# Substitutions in a nanobody designed against a DUF4259 protein

The target is a DUF4259 domain-containing protein from Gammaproteobacteria.

Target sequence: MAMGTWSFGNFDNDDAADHIAEIGQQLIGQIKEIIANDSKLEPDEPESAIVLCNMEILCCLVDGIKTRDVFLPLGPLPTGDTVKQWKEKYLTIWDSYIDGLAPDKEYKQLRRQIISETFDRFLFLVSYRESA

Starting nanobody, numbered sequentially along the chain: QVQLQESGGGLVQPGGSLRLSCAASGFIDSIWGMRWYRQAPGEEREFVAFIFVLIGSTNYADSVKGRFTISRDNGKNTLYLQMNSLKPEDTAVYFCVALNLFSSDSWGQGTQVTVSS

This is the structural model for those sequences.
Amino acid sequence: MAMGTWSFGNFDNDDAADHIAEIGQQLIGQIKEIIANDSKLEPDEPESAIVLCNMEILCCLVDGIKTRDVFLPLGPLPTGDTVKQWKEKYLTIWDSYIDGLAPDKEYKQLRRQIISETFDRFLFLVSYRESA
Amino acid sequence: QVQLQESGGGLVQPGGSLRLSCAASGFIDSIWGMRWYRQAPGEEREFVAFIFVLIGSTNYADSVKGRFTISRDNGKNTLYLQMNSLKPEDTAVYFCVALNLFSSDSWGQGTQVTVSS
Repeated sequence: MAMGTWSFGNFDNDDAADHIAEIGQQLIGQIKEIIANDSKLEPDEPESAIVLCNMEILCCLVDGIKTRDVFLPLGPLPTGDTVKQWKEKYLTIWDSYIDGLAPDKEYKQLRRQIISETFDRFLFLVSYRESA
Repeated sequence: QVQLQESGGGLVQPGGSLRLSCAASGFIDSIWGMRWYRQAPGEEREFVAFIFVLIGSTNYADSVKGRFTISRDNGKNTLYLQMNSLKPEDTAVYFCVALNLFSSDSWGQGTQVTVSS
């Protein structure tokens, strides 16, 4: 087996590992940039959706792409404490603005649950990697 | 592989209490959350309660807040649902679900809860 290749899958080599790390860092970078700006987190701003989408995409990559390693090499991840702070900030802003959009009561409840779980899943992912 | 085994369902009078259990076995290290769902005949499945494994924070459907409590045994990988002040509209099959970081969710077989008036 050549250096930098360890199996037959598309992600079982160094070039693929570098590629997915760059993608991971772009997704994380967008989350960081958006969360740093409170006005971008208002529920009717498109950037607030990107934060949630990117966390879910990162989790889906870990679920869907199989390698010999347990984790894809996504590059440096935020700390668990950082993700907790992101969740608190996101939901504080969401809670303060959502009623101004006159949401259905069931929508508001279920949407908040999905948002909260999106952060919890990502928090678990970053914490799992730190403990491994 | 994670396997879930539910227990504790049954028949109870309105105003009564039940405690459902869900024992998880197998490799559970990648389970990030656990839930209870319920489904009455001819209806869609309804979210009941959620617990985040890492911190223990919880979330509940509005219809059960203040009456139901989700919890975990720290050392035994058992999920509980304490159901108090039961009403006929709580009658349903209750399902335990484990949410996995690396694979699809695991579901229990369901346990019947019947609240008769």

All structures and outcomes here are computed predictions, and no binding has been measured.

## Trial 1: S30L

For the S30L variant, the predicted strength of binding stays about the same. The binder's Ser30, in CDR1, only grazes target Phe124 and Tyr128, whereas the larger leucine packs against Tyr128.

CDR3 adjusts as well. The binder's Leu101 gains a backbone hydrogen bond to target Arg121 but leaves Tyr128. Its neighbour Phe102 gains contact with target Asp63 but loses Val70 and a backbone hydrogen bond to Lys66. Gains and losses seem to cancel, and the starting design is kept.

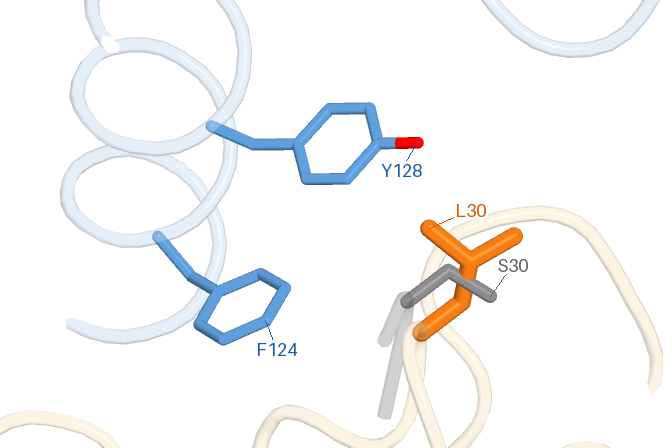
S30L near target Phe124 and Tyr128, with the old side chain in gray, the new one in orange and target residues in blue. Only one of the repeated predictions is pictured each time, with dashes for its possible hydrogen bonds; the text goes by what most predictions agree on, which may be fewer bonds.

## Trial 2: R35I

In silico, the R35I variant's affinity declines sharply relative to the best design so far. The binder's Arg35, in CDR1, forms a salt bridge with Glu117 on a target helix. With isoleucine there, the complex cannot be modelled with confidence. A short hydrocarbon side chain presumably cannot replace the long reach and charged guanidinium group of arginine.

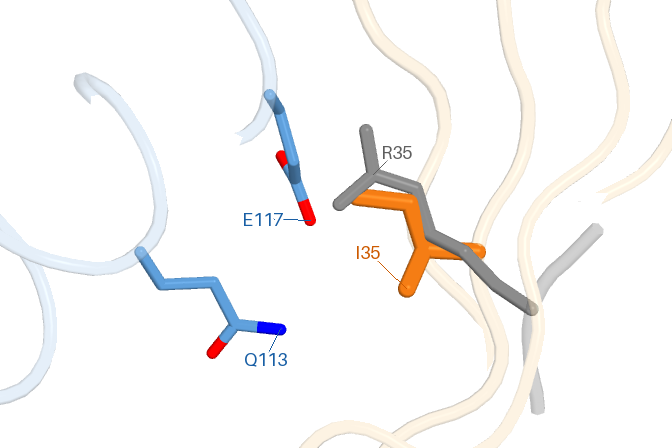
R35I beside target Gln113 and Glu117.

## Trial 3: R35Q

With R35Q, the binder is predicted to hold the target far less tightly, and no reliable binding arrangement emerges. Glutamine can donate hydrogen bonds, but it is neutral and shorter than arginine, so it cannot reproduce the salt bridge to target Glu117. Polarity alone appears insufficient here.

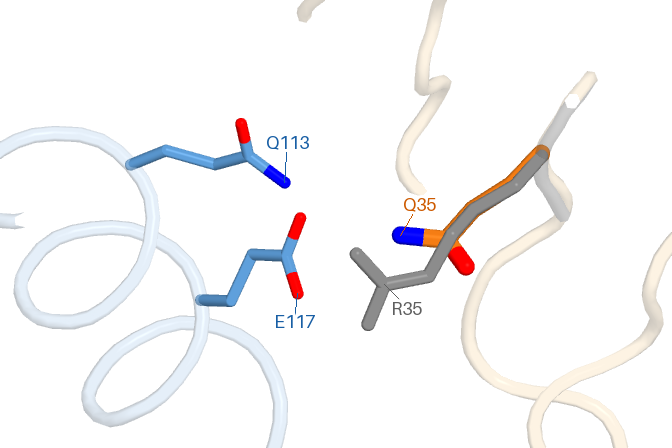
R35Q laid onto the earlier design's pose, with target Gln113 and Glu117.

## Trial 4: F102Y

Against the best design so far, F102Y is much weaker in predicted binding. The binder's Phe102, in CDR3, rests against target Val62, Val70 and Tyr128, with a backbone hydrogen bond to the target loop residue Lys66. Tyrosine adds only a hydroxyl, yet the binder's placement becomes uncertain. These largely nonpolar surroundings may have no room for a longer side chain, or no partner for its polar group.

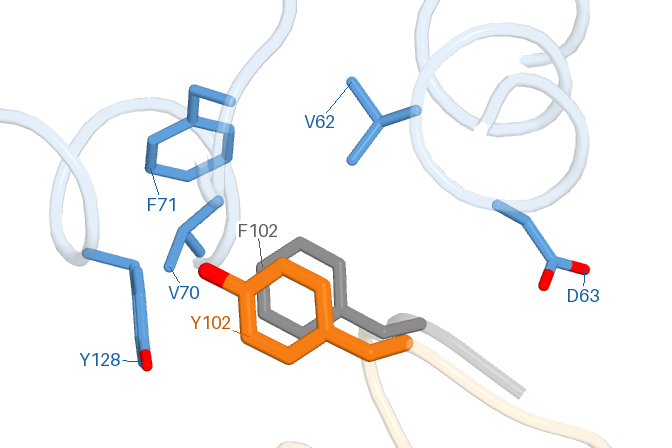
F102Y laid onto the earlier design's pose, among target Val62, Asp63, Val70, Phe71 and Tyr128.

## Trial 5: D29M

D29M is expected to leave the binder holding the target less tightly. The binder's Asp29, in CDR1, makes only glancing contact with target Phe124 and Tyr128, and the methionine variant yields no dependable model of the complex. Such light contacts do not explain the loss. One possibility is that aspartate helps shape the loop.

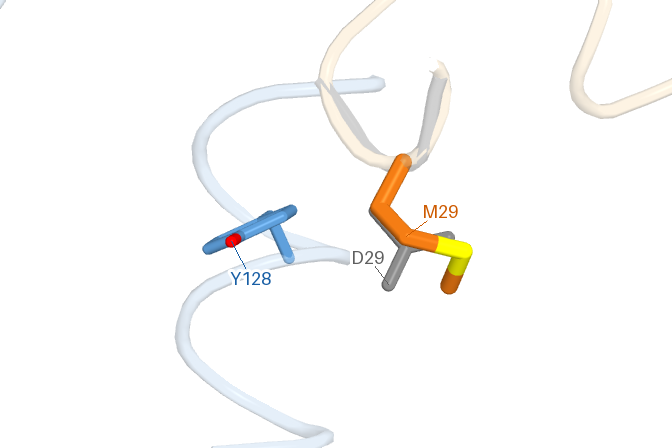
D29M near target Tyr128.

## Trial 6: L101H

In the computational screen, L101H is predicted to weaken binding greatly. The binder's Leu101, in CDR3, lies against Phe124, Leu125 and Tyr128, a hydrophobic patch on a target helix. The histidine variant has no well-defined position on the target. Leucine's branched, nonpolar side chain probably fits this patch in a way that a flat, polar ring cannot.

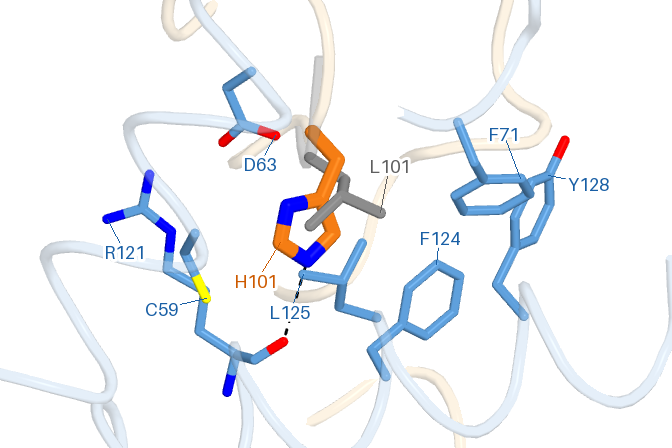
L101H among target residues including Arg121, Phe124, Leu125 and Tyr128.

## Trial 7: R35N

For the R35N variant, the computed strength of binding shrinks markedly. The salt bridge from binder Arg35 to target Glu117 is removed, and no trustworthy complex results. Asparagine carries the same neutral amide as glutamine on an even shorter side chain, which supports the inference that this site needs arginine's reach and chemistry together.

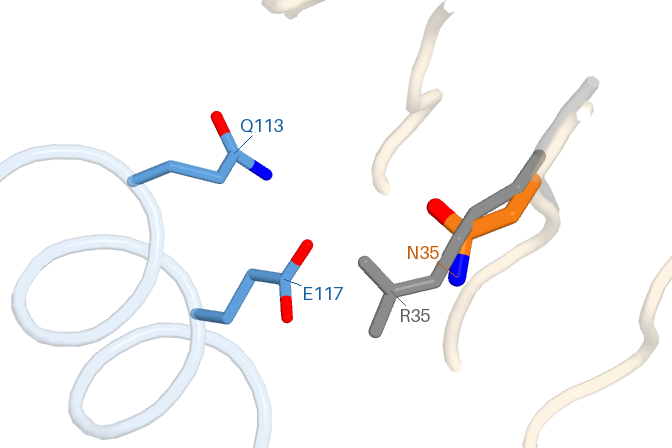
R35N beside target Gln113 and Glu117.

## Trial 8: F50L

The F50L variant's modelled affinity falls far below that of the best design so far. The binder's Phe50, in CDR2, packs against target Glu117, the same residue that pairs with binder Arg35. Leucine preserves hydrophobicity, but the variant cannot be placed reliably. The broad aromatic ring may cover the glutamate's methylene groups and shelter the salt bridge better than leucine can.

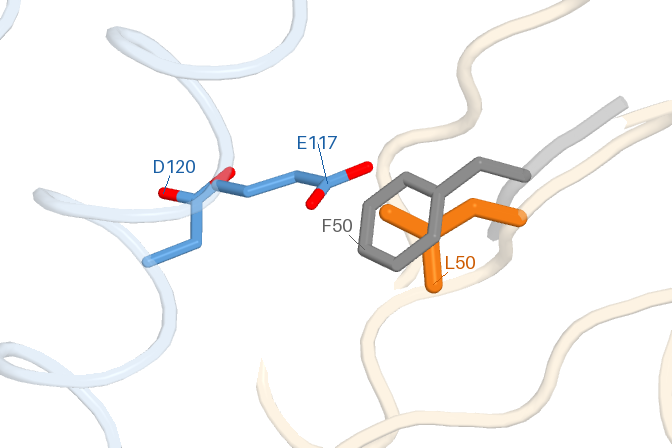
F50L beside target Glu117 and Asp120.

## Trial 9: L101P

With L101P, the binder is predicted to grip the target much less tightly. Leucine's contacts with target Phe124, Leu125 and Tyr128 give way to an uncertain arrangement. Proline is nonpolar, but it projects less far, lacks a backbone NH and restricts the conformation of CDR3. As with histidine, the likely cost is the loss of leucine's fit to the patch.

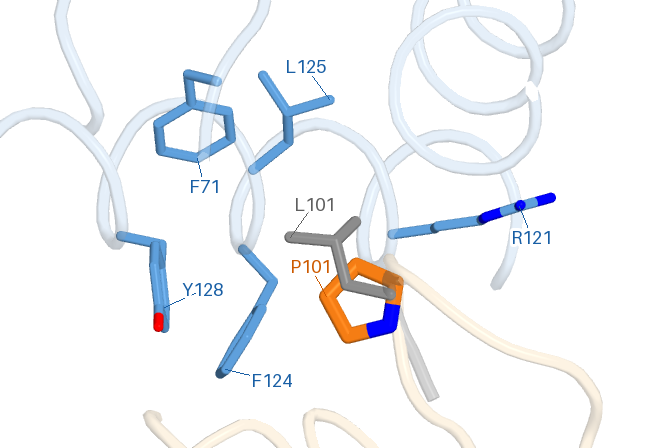
L101P laid onto the earlier design's pose, with target Phe71, Arg121, Phe124, Leu125 and Tyr128.

## Trial 10: F52Y

Compared with the best design so far, F52Y gives far weaker computed binding. The binder's Phe52, in CDR2, sits against Asp120, Leu123 and Phe124 on a target helix, whereas the tyrosine variant has no convincing bound structure. The ring may already fill the available space, so that an added hydroxyl crowds the helix or is buried without a suitable partner.

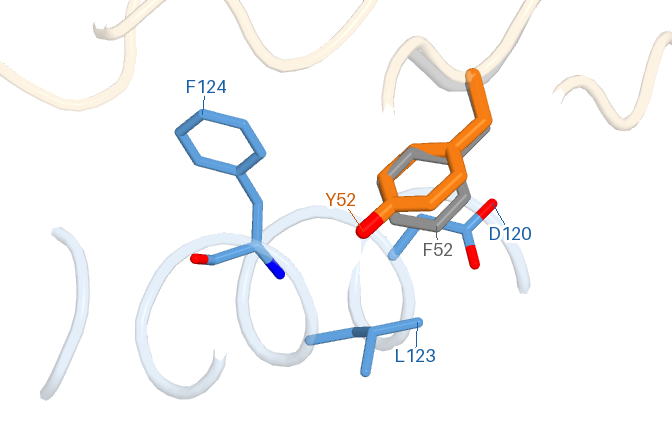
F52Y beside target Asp120, Leu123 and Phe124.

## Trial 11: F102W

F102W is expected to leave the binder much more loosely bound. Phenylalanine at this CDR3 position contacts target Val62, Val70 and Tyr128, but no contacts can be assigned with confidence to tryptophan. Tryptophan and tyrosine both add bulk and a hydrogen-bond donor, so their shared outcome suggests a snug site suited to a plain phenyl ring.

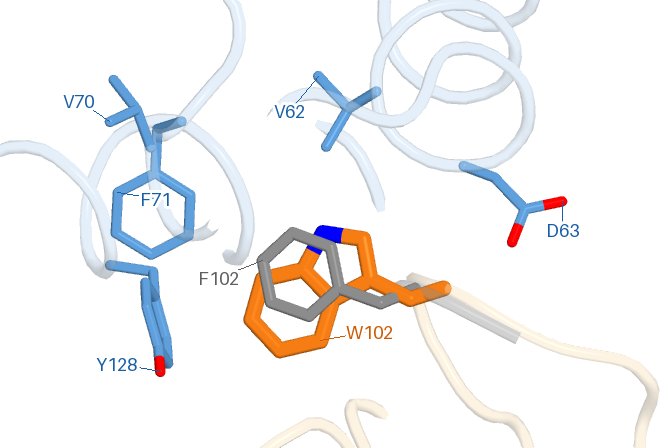
F102W among target Val62, Asp63, Val70, Phe71 and Tyr128.

## Trial 12: R35K

In the screen, R35K is predicted to weaken binding severely. Lysine retains the positive charge that binder Arg35 offers target Glu117, yet it too gives no reliable complex. Charge alone therefore seems inadequate. Arginine reaches farther, and its planar guanidinium can engage both oxygens of a carboxylate, a geometry that lysine's amino group imitates poorly.

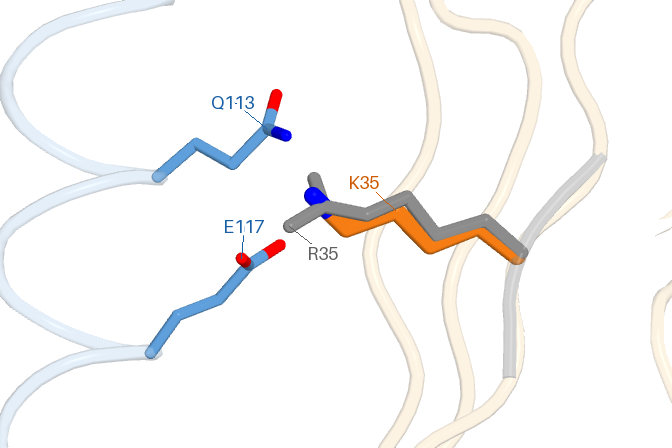
R35K laid onto the earlier design's pose, with target Gln113 and Glu117.

## Trial 13: W32Y

For the W32Y variant, the predicted strength of binding drops steeply. The binder's Trp32, in CDR1, lies across target Asp120, Arg121 and Phe124. With tyrosine, the mode of binding is unresolved. The wide indole ring probably spans these neighbouring turns of helix more fully than a single ring can.

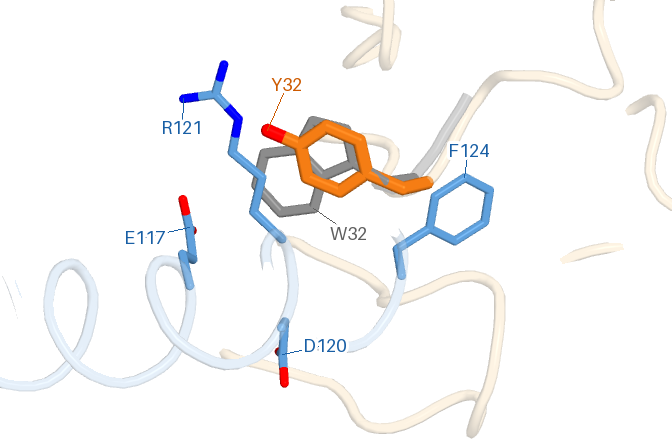
W32Y laid onto the earlier design's pose, with target Glu117, Asp120, Arg121 and Phe124.

## Trial 14: V53T

In silico, the V53T variant's affinity improves over the best design so far. The binder's Val53, in CDR2, has no consistent contact with the target. Threonine brushes target Phe124, and the adjacent binder residue Leu54 now packs against that ring.

Threonine resembles valine in shape, with a hydroxyl in place of one methyl group. Since its own contact is so light, the benefit may come indirectly, from a small adjustment of CDR2. V53T is carried forward.

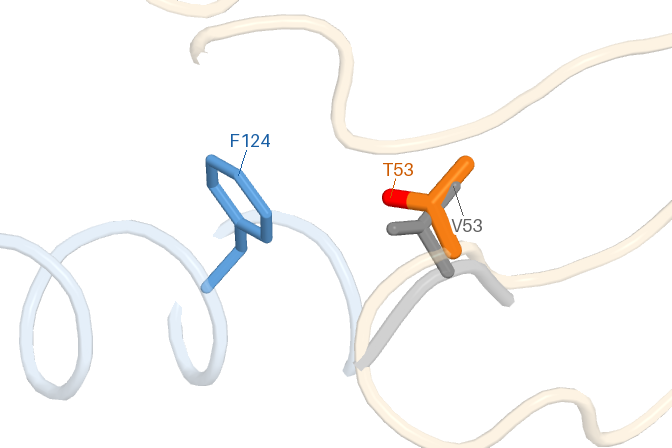
V53T near target Phe124.

## Trial 15: S30L

With S30L added to the V53T design, the binder is predicted to hold the target less tightly. Leucine again turns serine's glancing contact with target Tyr128 into firm packing. Again, binder Leu101 loses Tyr128, and binder Phe102 loses target Val70 and the backbone hydrogen bond to Lys66.

This time the compensating CDR3 contacts of the first trial do not appear, which may explain why a neutral change becomes a loss. In both backgrounds, binder Leu30 seems to compete with CDR3 for the same surface. Ser30 is retained.

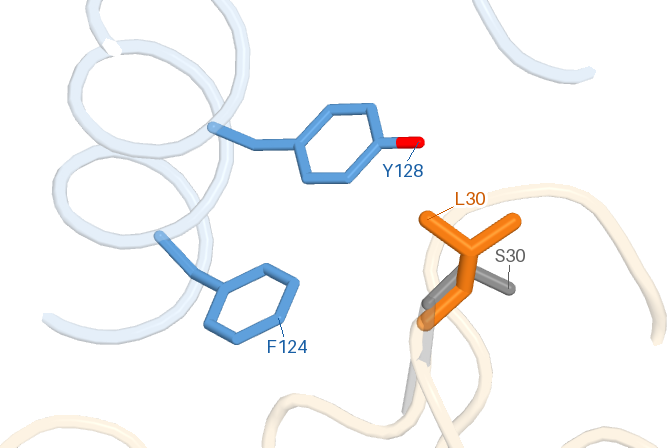
S30L beside target Phe124 and Tyr128.

## Trial 16: I55D

Against the best design so far, I55D is stronger in predicted binding. The binder's Ile55, in CDR2, lightly touches target Lys84 and Leu123, while aspartate makes no persistent target contact. There is thus no evidence of a salt bridge to Lys84.

Elsewhere, binder Asn59 gains a hydrogen bond and packing with target Gln113, while binder Leu54 gives up its contact with target Phe124. Replacing a little-used hydrophobic side chain with a readily solvated one may let CDR2 settle more favorably. I55D is carried forward with V53T.

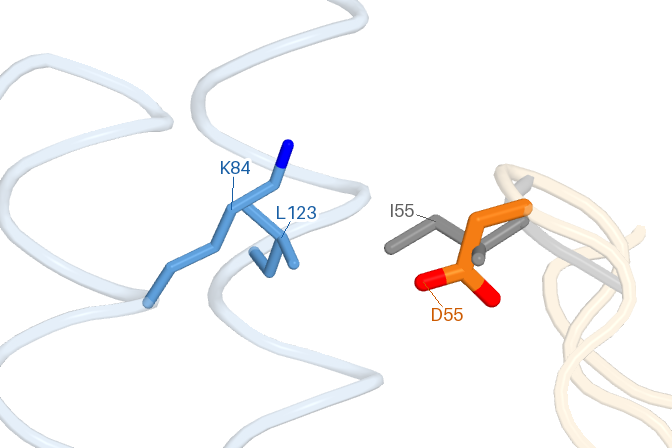
I55D near target Lys84 and Leu123.

## Trial 17: F52W

F52W is expected to leave the V53T+I55D binder holding the target far less tightly. Binder Phe52 fits against target Asp120, Leu123 and Phe124, but the tryptophan variant cannot be positioned with confidence. Together with F52Y, this suggests little tolerance for a larger or more polar ring. Phe52 is retained.

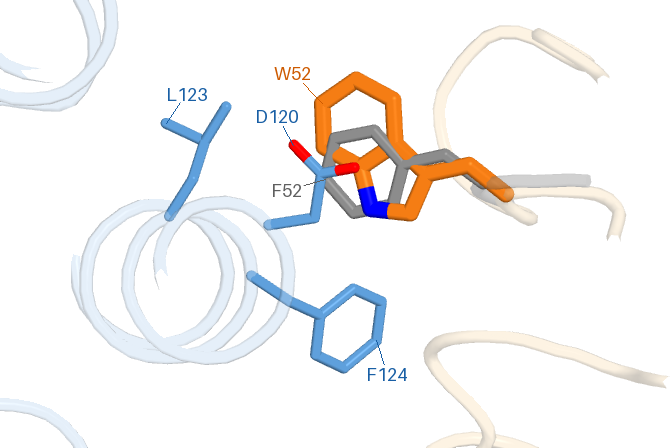
F52W beside target Asp120, Leu123 and Phe124.

## The resulting design

The best design overall is V53T+I55D. Its predicted binding is far better than that of the starting nanobody, although confidence in the modelled interface is only moderate.

Final sequence: QVQLQESGGGLVQPGGSLRLSCAASGFIDSIWGMRWYRQAPGEEREFVAFIFTLDGSTNYADSVKGRFTISRDNGKNTLYLQMNSLKPEDTAVYFCVALNLFSSDSWGQGTQVTVSS

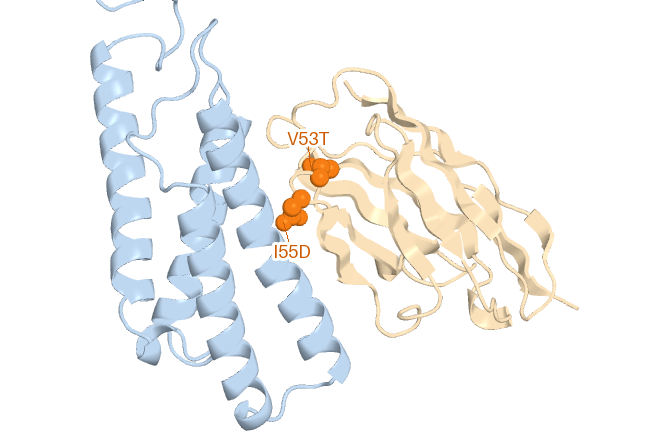
The final complex, with the target in pale blue, the binder in pale orange and the side chains changed by V53T+I55D as orange spheres.

## What this target wants from a binder

The predictions favor a binder that covers the target's helical surface from Gln109 to Tyr128 with closely fitted side chains. Target Glu117 is best served by arginine at binder position 35 and phenylalanine at 50. The surface around target Asp120 and Phe124 favors tryptophan at binder position 32 and phenylalanine at 52. In CDR3, Leu101 suits the patch of target Phe124, Leu125 and Tyr128, while Phe102 suits target Val62 and Tyr128.

Backbone hydrogen bonds link binder Phe102 and Ser103 to target Lys66 and Asp63, respectively. Binder Phe47 and Asn59 meet target Gln113, binder Leu54 meets target Leu123 and Ser127, and binder Asp62 meets target Gln109, though these supporting positions are untested.

The predictions disfavor even conservative changes to the main contacts: lysine for Arg35, smaller side chains at 32 or 50, larger rings at 52 or 102, and likewise histidine or proline at 101. Adding hydrophobic bulk with Met29 or Leu30 brings no predicted benefit and can do harm. They favor keeping the central contacts intact and placing small polar residues, threonine at 53 and aspartate at 55, where CDR2 lies at the edge of the interface.